Substitutions in a nanobody directed at glutaredoxin

Target sequence, a glutaredoxin from Gammaproteobacteria: MSEIIIYAKDYCPYCKTAKALMKSLNWQFHEIDVTHNATAFAEMVSLSQRKTVPQIFIKGEHIGGCDDFKAYLKQRGALSVSGDE

Starting nanobody sequence: QVQLQESGGGLVQAGGSLRLSCAASGSDISIYAVDWDRQAPGKQRELVATINDDGLTAYADSVKGRFTISRDNAKNTVYLQMNSLKPEDTAVYYCNAARVDDLLGEQDYWGQGTQVTVSS

Here is the predicted structure of the unmutated complex.
């Protein structure tokens, strides 16, 4: 069973960003494409109370969209800023 | 930037119907995912119905079969048809338009709300 679920669309730059971050961390994830899938879209809305993609769940907890995912990573030290700091 | 104006709220007896309108200006409503949210006094705001930019719809369980969301792109307006109204549907109803833009990021715009009161 996947620990990470991402709801996404085909033409979604922030979805690509979130998936790229997961891949860079070697995190496994299950992608649910809502582009032409009314059932998946309704499921995403029901679980997240949000209507835009991406929506990310980790172990069943709703993390949020791409910006929320980046914040989640920063709080856990998984996303660093440039060496300029 | 889109501006949203709700209308169509009011007082109605239980079992009655209302149609809410969310008129958009400043941008084409069709590029947004639009929802109707409601907030009753002392409750958290809840998503009631949504229609995304691809035309897919979703509804809260409490309103399925009674409410219908639709979009008229020619009028730049999103509607919520509310049938078989119950006192529990009493709330302020808000229109929300959201999208994720590759230049502007996440955009989220709210209307001012319209009161719906259902008497028993």
């Amino acid at each position: 069973m996947s620990e990470i679920i991402i709801y996404a669309k085909d033409y979604c730059p922030y979805c690509k960003t979130a998936k790229a971050l997961m891949k860079s961390l070697n995190w496994q994830f299950h992608e649910i494409d809502v582009t032409h899938n009314a059932t998946a879209f309704a499921e995403m809305v029901s679980l997240s109370q949000r209507k835009t993609v991406p929506q990310i769940f980790i172990k069943g907890e709703h993390i949020g969209g791409c910006d929320d995912f980046k914040a989640y990573l920063k709080q856990r030290g998984a996303l660093s800023v440039s060496g300029d700091e | 930037q889109v501006q949203l104006q709700e209308s169509g709220g009011g007082l109605v007896q239980a079992g009655g119907s209302l149609r809410l309108s969310c008129a958009a200006s400043g941008s084409d409503i069709s590029i947004y995912a639009v929802d109707w949210d409601r907030q009753a006094p002392g409750k958290q705001r809840e998503l009631v119905a949504t229609i995304n930019d691809d035309g897919l719809t979703a509804y809260a369980d409490s309103v399925k079969g009674r409410f219908t969301i639709s979009r008229d792109n020619a009028k730049n307006t999103v509607y919520l048809q509310m049938n078989s109204l119950k006192p529990e549907d009493t709330a302020v109803y808000y229109c929300n338009a959201a999208r994720v833009d590759d230049l502007l990021g996440e955009q989220d715009y709210w209307g001012q709300g319209t009161q719906v009161t259902v008497s028993s």

The site spans helices and loops. Target Ala38, Phe41, Ala42 and Val45 form a nonpolar helical patch, met mainly by the nanobody's second binding loop, CDR2. Two target loop residues supply positive charge: Lys9 pairs with nanobody Asp53 and Asp54, and Lys51 with Asp35 of CDR1. CDR3 reaches target Lys51 and Tyr14.

All structures and binding effects described here are computed, not measured. Residues are numbered sequentially along each chain, without an antibody numbering scheme. Every substitution is in the nanobody, and each mutant is compared with the parent sequence, the best design up to that point.

Mutant 1. Leu56Pro, Asn96Tyr and Asp102Asn together decrease predicted affinity. In the parent, Leu56 in CDR2 rests on target Ala38 and Phe41, while in CDR3 Asn96 hydrogen-bonds to target Lys51 and Asp102 grazes target Pro13. The mutant cannot be placed reliably, so its contacts are unknown. Proline may distort the loop, or tyrosine may disrupt the hydrogen bond. The starting sequence stays as parent.

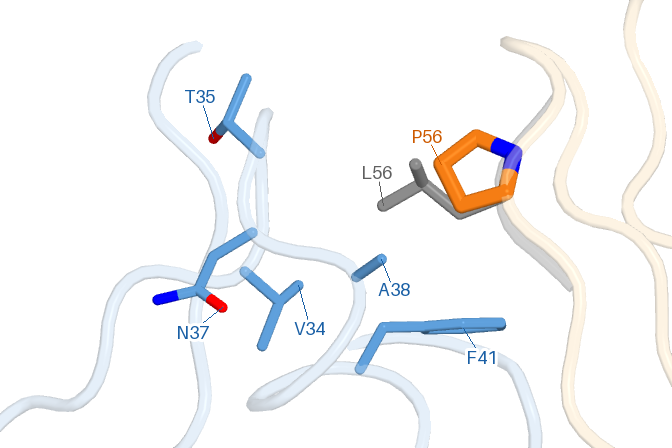
Leu56Pro overlaid on the parent's pose near target Ala38 and Phe41, with the old side chain gray, the new one orange and target residues blue. Here and below, any dashes link polar atoms that lie close in one sampled model; a bond that most other predictions lack is treated as absent in the text.

Mutant 2. Ala33Ser, Asp35Ala and Leu56Ile are predicted to weaken binding, and are dropped. Parent Ala33 and Asp35 both lie against target Lys51, and alanine cannot reproduce the aspartate's salt bridge. Isoleucine also changes the shape offered to target Ala38 and Phe41. No dependable model of the complex emerges, and any of the three could contribute.

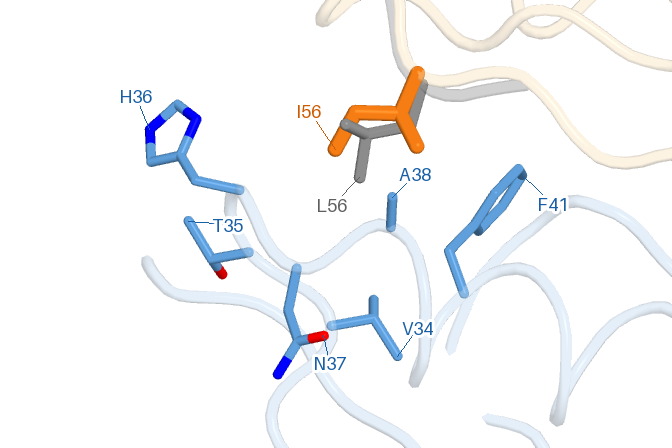
Leu56Ile beside target Ala38 and Phe41.

Mutant 3. Ala33Leu alone is predicted to destabilize the complex. The alanine's methyl group touches target Lys51, whereas the leucine mutant has no well-defined binding position. A plausible inference is that there is little spare room beside the lysine. Ala33 is retained.

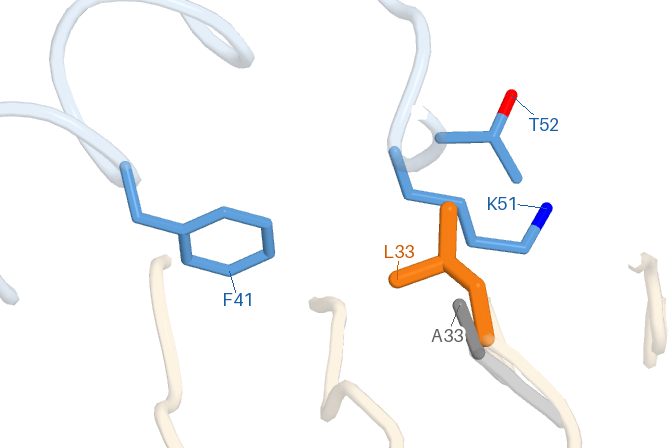
Ala33Leu superimposed on the parent's pose, with target Phe41, Lys51 and Thr52.

Mutant 4. For Leu56Asn with Ala98Ser, the predicted effect is negative. A polar amide replaces the leucine covering target Ala38 and Phe41, and a hydroxyl is added where CDR3 only brushes target Lys51 and Thr52. Poorer nonpolar packing is one possibility, but the mutant's pose is too uncertain to show it. Neither substitution is kept.

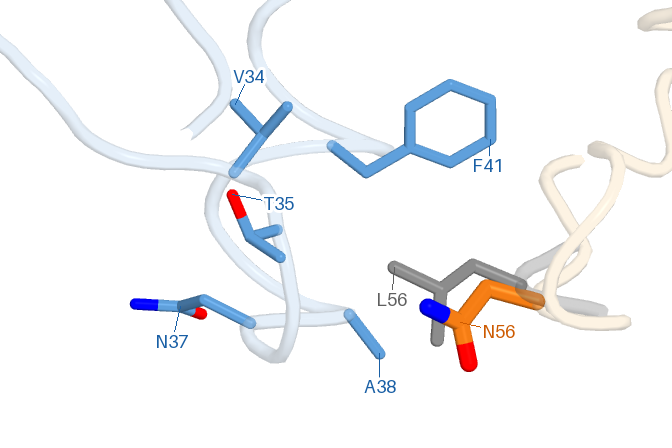
Leu56Asn laid onto the parent's pose near target Ala38 and Phe41.

Mutant 5. With Ala58Ile, predicted affinity decreases. Parent Ala58, in CDR2, sits against target Phe41, Ala42 and Val45. Isoleucine suits these neighbors chemically, yet no reliable arrangement of the complex is found. Its branching close to the backbone may fit this spot poorly. The parent is unchanged.

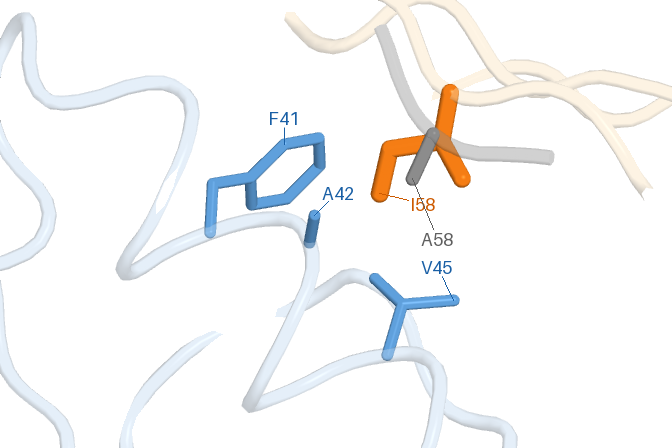
Ala58Ile facing target Phe41, Ala42 and Val45.

Mutant 6. Asp35Asn is predicted to weaken binding. Asparagine is nearly the size of aspartate but is neutral, so it cannot form the salt bridge with target Lys51. The mutant has no trustworthy pose, but so conservative a change in shape suggests that the charge matters. Asp35 stays.

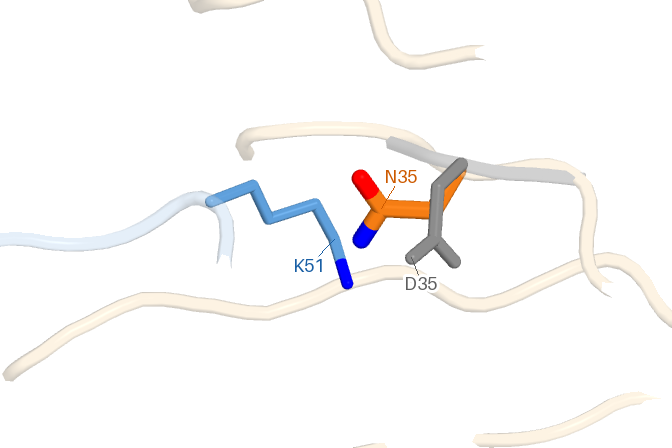
Asp35Asn overlaid on the parent's pose beside target Lys51.

Mutant 7. Combining Asp53Glu with Leu56Asn is predicted to destabilize the complex. Glutamate keeps the charge that pairs with target Lys9 but holds it one carbon farther out, while asparagine again removes the leucine from target Ala38 and Phe41. The mutant's placement is unresolved, and the two effects cannot be separated. Both substitutions are discarded.

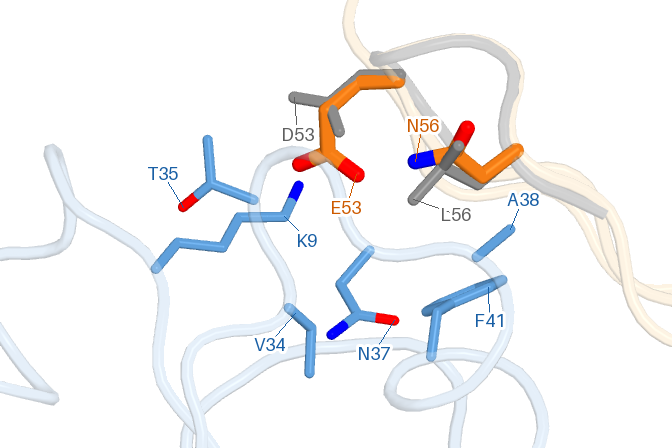
Asp53Glu and Leu56Asn superimposed on the parent's pose, with target Lys9, Ala38 and Phe41.

Mutant 8. The predicted effect of Ala98Ile is negative. Ala98 makes only marginal contact with target Lys51 and Thr52, and enlarging it leaves no convincing pose. Such light contacts do little to explain the result, although isoleucine might disturb the shape of CDR3. The starting sequence remains the parent.

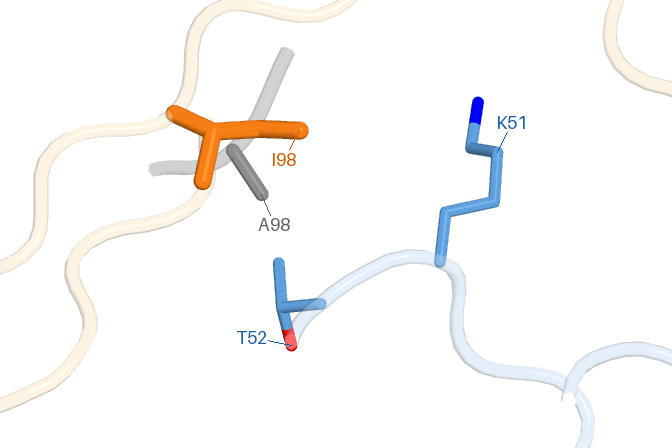
Ala98Ile near target Lys51 and Thr52.

Mutant 9. Val100Asp and Leu104His, both in CDR3, greatly increase predicted affinity. Val100 lies against target Tyr14. Asp100 instead forms a salt bridge with target Lys9, fits against target Thr52 and Val53, and hydrogen-bonds to the Val53 backbone. A short carboxylate can thus satisfy a charge and a backbone donor at once. Position 104 has no persistent target contact with either side chain. The new contacts suggest an explanation, but neither substitution is tested alone. This mutant becomes the parent sequence.

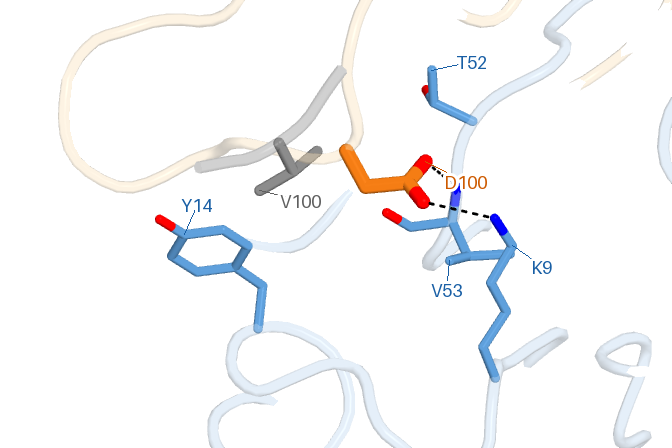
Val100Asp among target Lys9, Tyr14, Thr52 and Val53.

Mutant 10. Asp54Gln with Asp100Lys is predicted to weaken binding sharply. In the parent, both aspartates pair with target Lys9, and Asp54 also hydrogen-bonds to target Tyr11. One charge is now removed and the other reversed. The complex cannot be modelled reliably, which would fit lost attraction and added repulsion around Lys9. Both aspartates are retained.

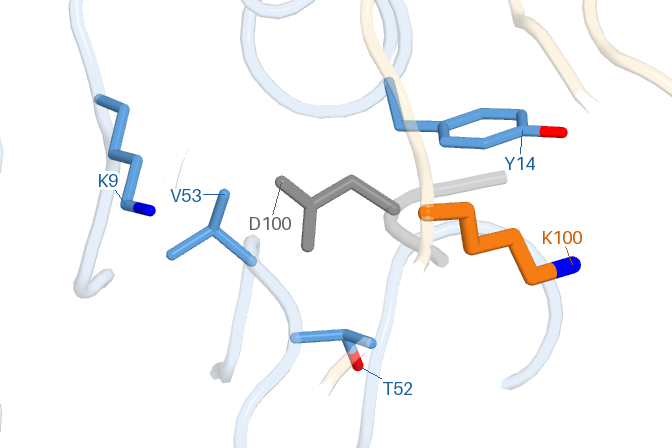
Asp100Lys with target Lys9, Tyr14, Thr52 and Val53.

Mutant 11. Ala33Ile, Asp100Glu and Leu103Ser cause a large decrease in predicted affinity. Isoleucine adds bulk beside target Lys51, glutamate lengthens the side chain that meets target Lys9 and Val53, and serine replaces a leucine resting on target Tyr14. The mutant's contacts are undetermined. Crowding at position 33 would agree with mutant 3, so this does not establish that Glu100 is unsuitable by itself. None is carried forward.

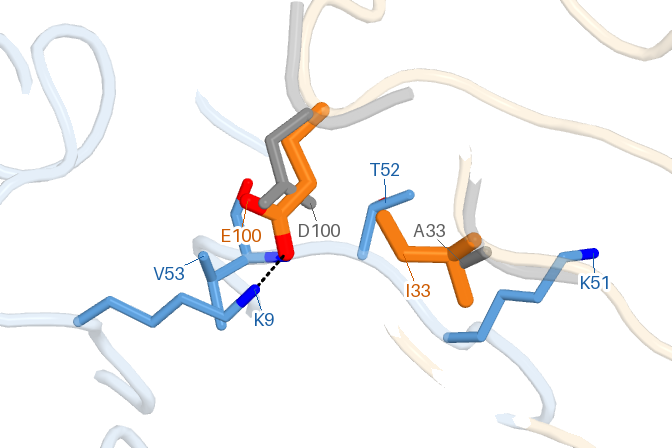
Asp100Glu and Ala33Ile with target Lys9, Lys51, Thr52 and Val53.

Mutant 12. The predicted effect of Val34Ala, Ala58Gln and Gly105Arg is strongly negative. Parent Val34 hardly reaches target Lys51, Gly105 has no lasting target contact, and Ala58 faces the nonpolar helix. Glutamine may suit that surface poorly, while the other two could alter the nanobody's own structure. No credible pose is available to decide, and the parent stands.

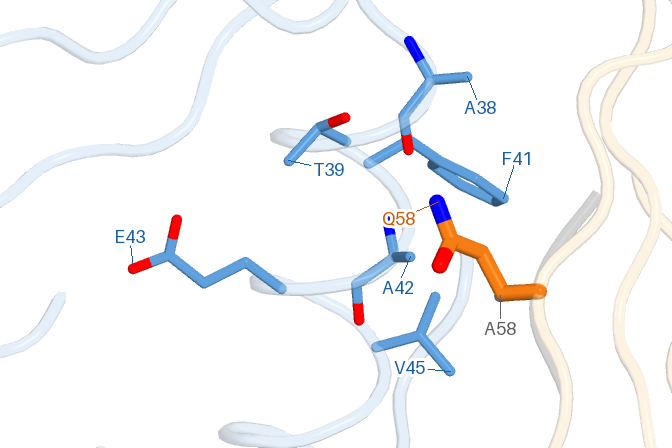
Ala58Gln laid onto the parent's pose near target Phe41, Ala42 and Val45.

Mutant 13. Ala58Tyr is predicted to stabilize the complex. Tyrosine keeps the contacts with target Ala42 and Val45, leaves Phe41 and reaches Ser46. Nearby, nanobody Thr50 and framework Leu47 lose contact with target Val45, and Thr50 gains one with target Lys51. Set beside mutant 5, this suggests that shape matters more than size: a flat ring may lie along the helix where a branched chain fits badly. Tyr58 joins the parent sequence.

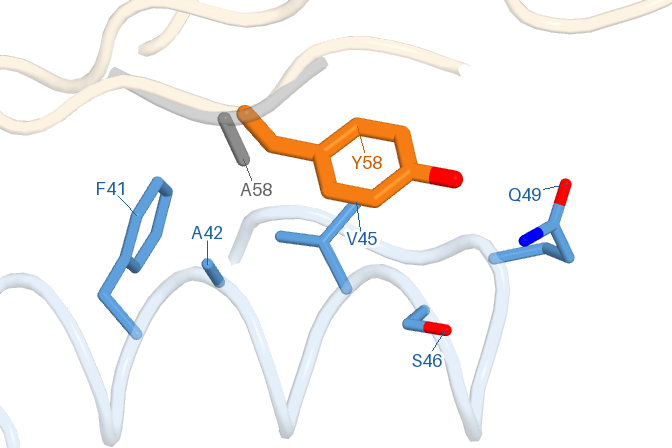
Ala58Tyr alongside target Phe41, Ala42, Val45, Ser46 and Gln49.

Mutant 14. Asp35Tyr and Asp100Phe are predicted to destabilize the complex severely. Bulky neutral rings replace the acids paired with target Lys51 and Lys9, and the phenylalanine side chain cannot make the hydrogen bond to target Val53. No reliable pose remains. Lost charge and crowding are both plausible causes, and the pair is discarded.

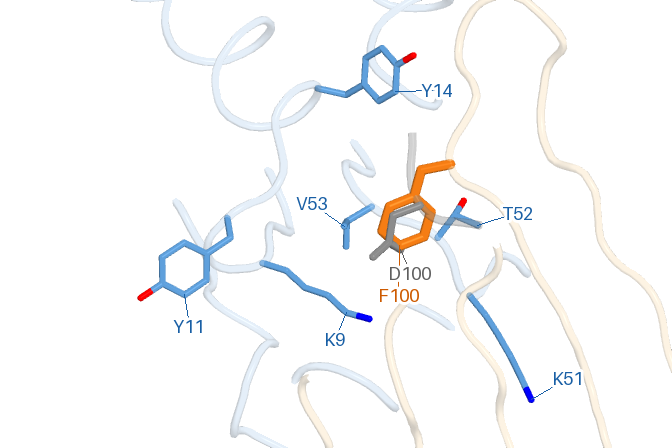
Asp100Phe among target Lys9, Tyr14, Thr52 and Val53.

Mutant 15. With Thr50Val, Thr57Ile and Asp102Arg, predicted affinity increases. In CDR2, Val50 keeps threonine's contacts with target Phe41 and Lys51, exchanging a hydroxyl for a methyl that may better suit the aromatic ring. Position 57 still only skims target Phe41 and Ala42. Asp102 has no stable target contact in the parent, whereas Arg102 hydrogen-bonds through its backbone to target Tyr14; nanobody Asp101 loses its contact with that tyrosine. No single substitution can be credited, and all three enter the parent sequence.

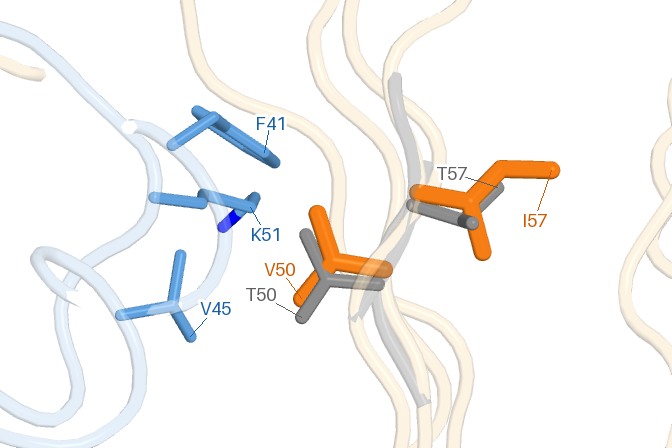
Thr50Val and Thr57Ile with target Phe41, Val45 and Lys51.

Mutant 16. Leu103Asp leaves predicted affinity essentially unchanged. The parent's Leu103 backbone hydrogen-bonds to target Tyr14, while Asp103 makes only a glancing contact there, and nanobody Asp100 loses contact with target Thr52. These losses do not explain the neutral result, which suggests that the two contacts are dispensable. Leu103 is kept.

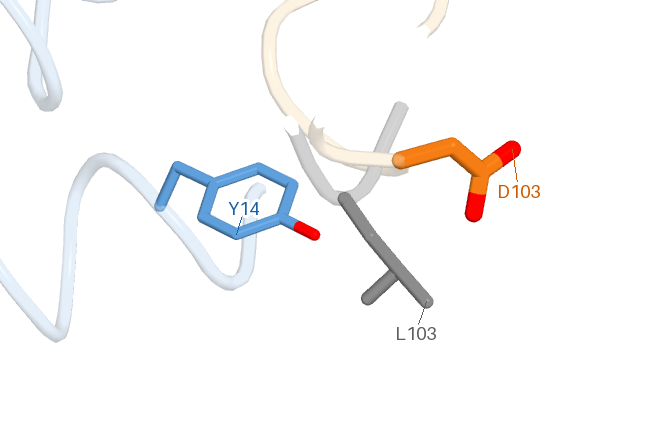
Leu103Asp beside target Tyr14.

Mutant 17. Asp35Glu has about the same predicted affinity as the parent. Glutamate preserves both the packing and the salt bridge with target Lys51, and nanobody Leu47 regains contact with target Val45. Together with mutant 6, this suggests that charge matters more here than exact length. Asp35 remains.

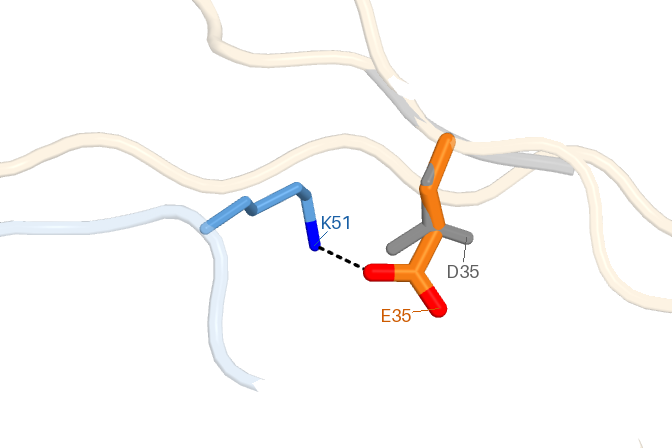
Asp35Glu next to target Lys51.

The best design overall is mutant 15, which carries Thr50Val, Thr57Ile, Ala58Tyr, Val100Asp, Asp102Arg and Leu104His. Its interface is modelled with confidence, and it is predicted to bind far more strongly than the starting nanobody.

Final nanobody sequence: QVQLQESGGGLVQAGGSLRLSCAASGSDISIYAVDWDRQAPGKQRELVAVINDDGLIYYADSVKGRFTISRDNAKNTVYLQMNSLKPEDTAVYYCNAARDDRLHGEQDYWGQGTQVTVSS

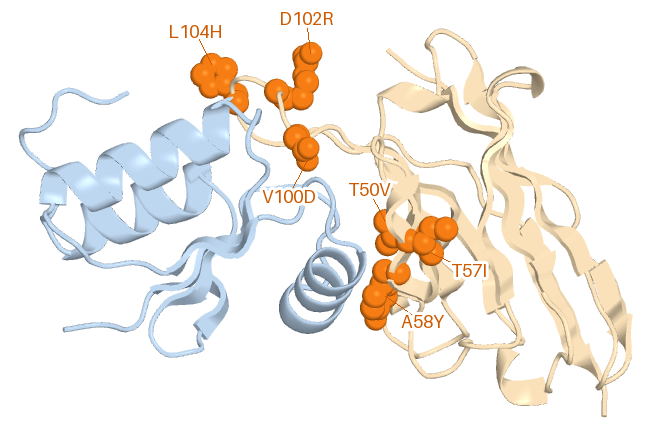
The whole final complex, with the target pale blue, the nanobody pale orange and side chains that differ from the start as orange spheres.

For this target, the predictions favor acidic side chains at both lysines. Target Lys51 is served by Asp or Glu at nanobody position 35, with a small Ala33 and a hydrogen-bonding Asn96 alongside. Target Lys9 is met by Asp53, Asp54 and Asp100, the last also engaging the target Val53 backbone. On the helix, the favored design has nonpolar Val50 and Leu56 against target Phe41, and aromatic Tyr58 along target Ala42, Val45 and Ser46. CDR3 meets target Tyr14 through backbone hydrogen bonds, and position 103 tolerates either leucine or aspartate.

The predictions argue against removing the charge at 35, placing leucine at 33, or placing isoleucine at 58 or 98. They also discourage replacing Leu56 or the aspartates around target Lys9, although that evidence comes only from combined substitutions.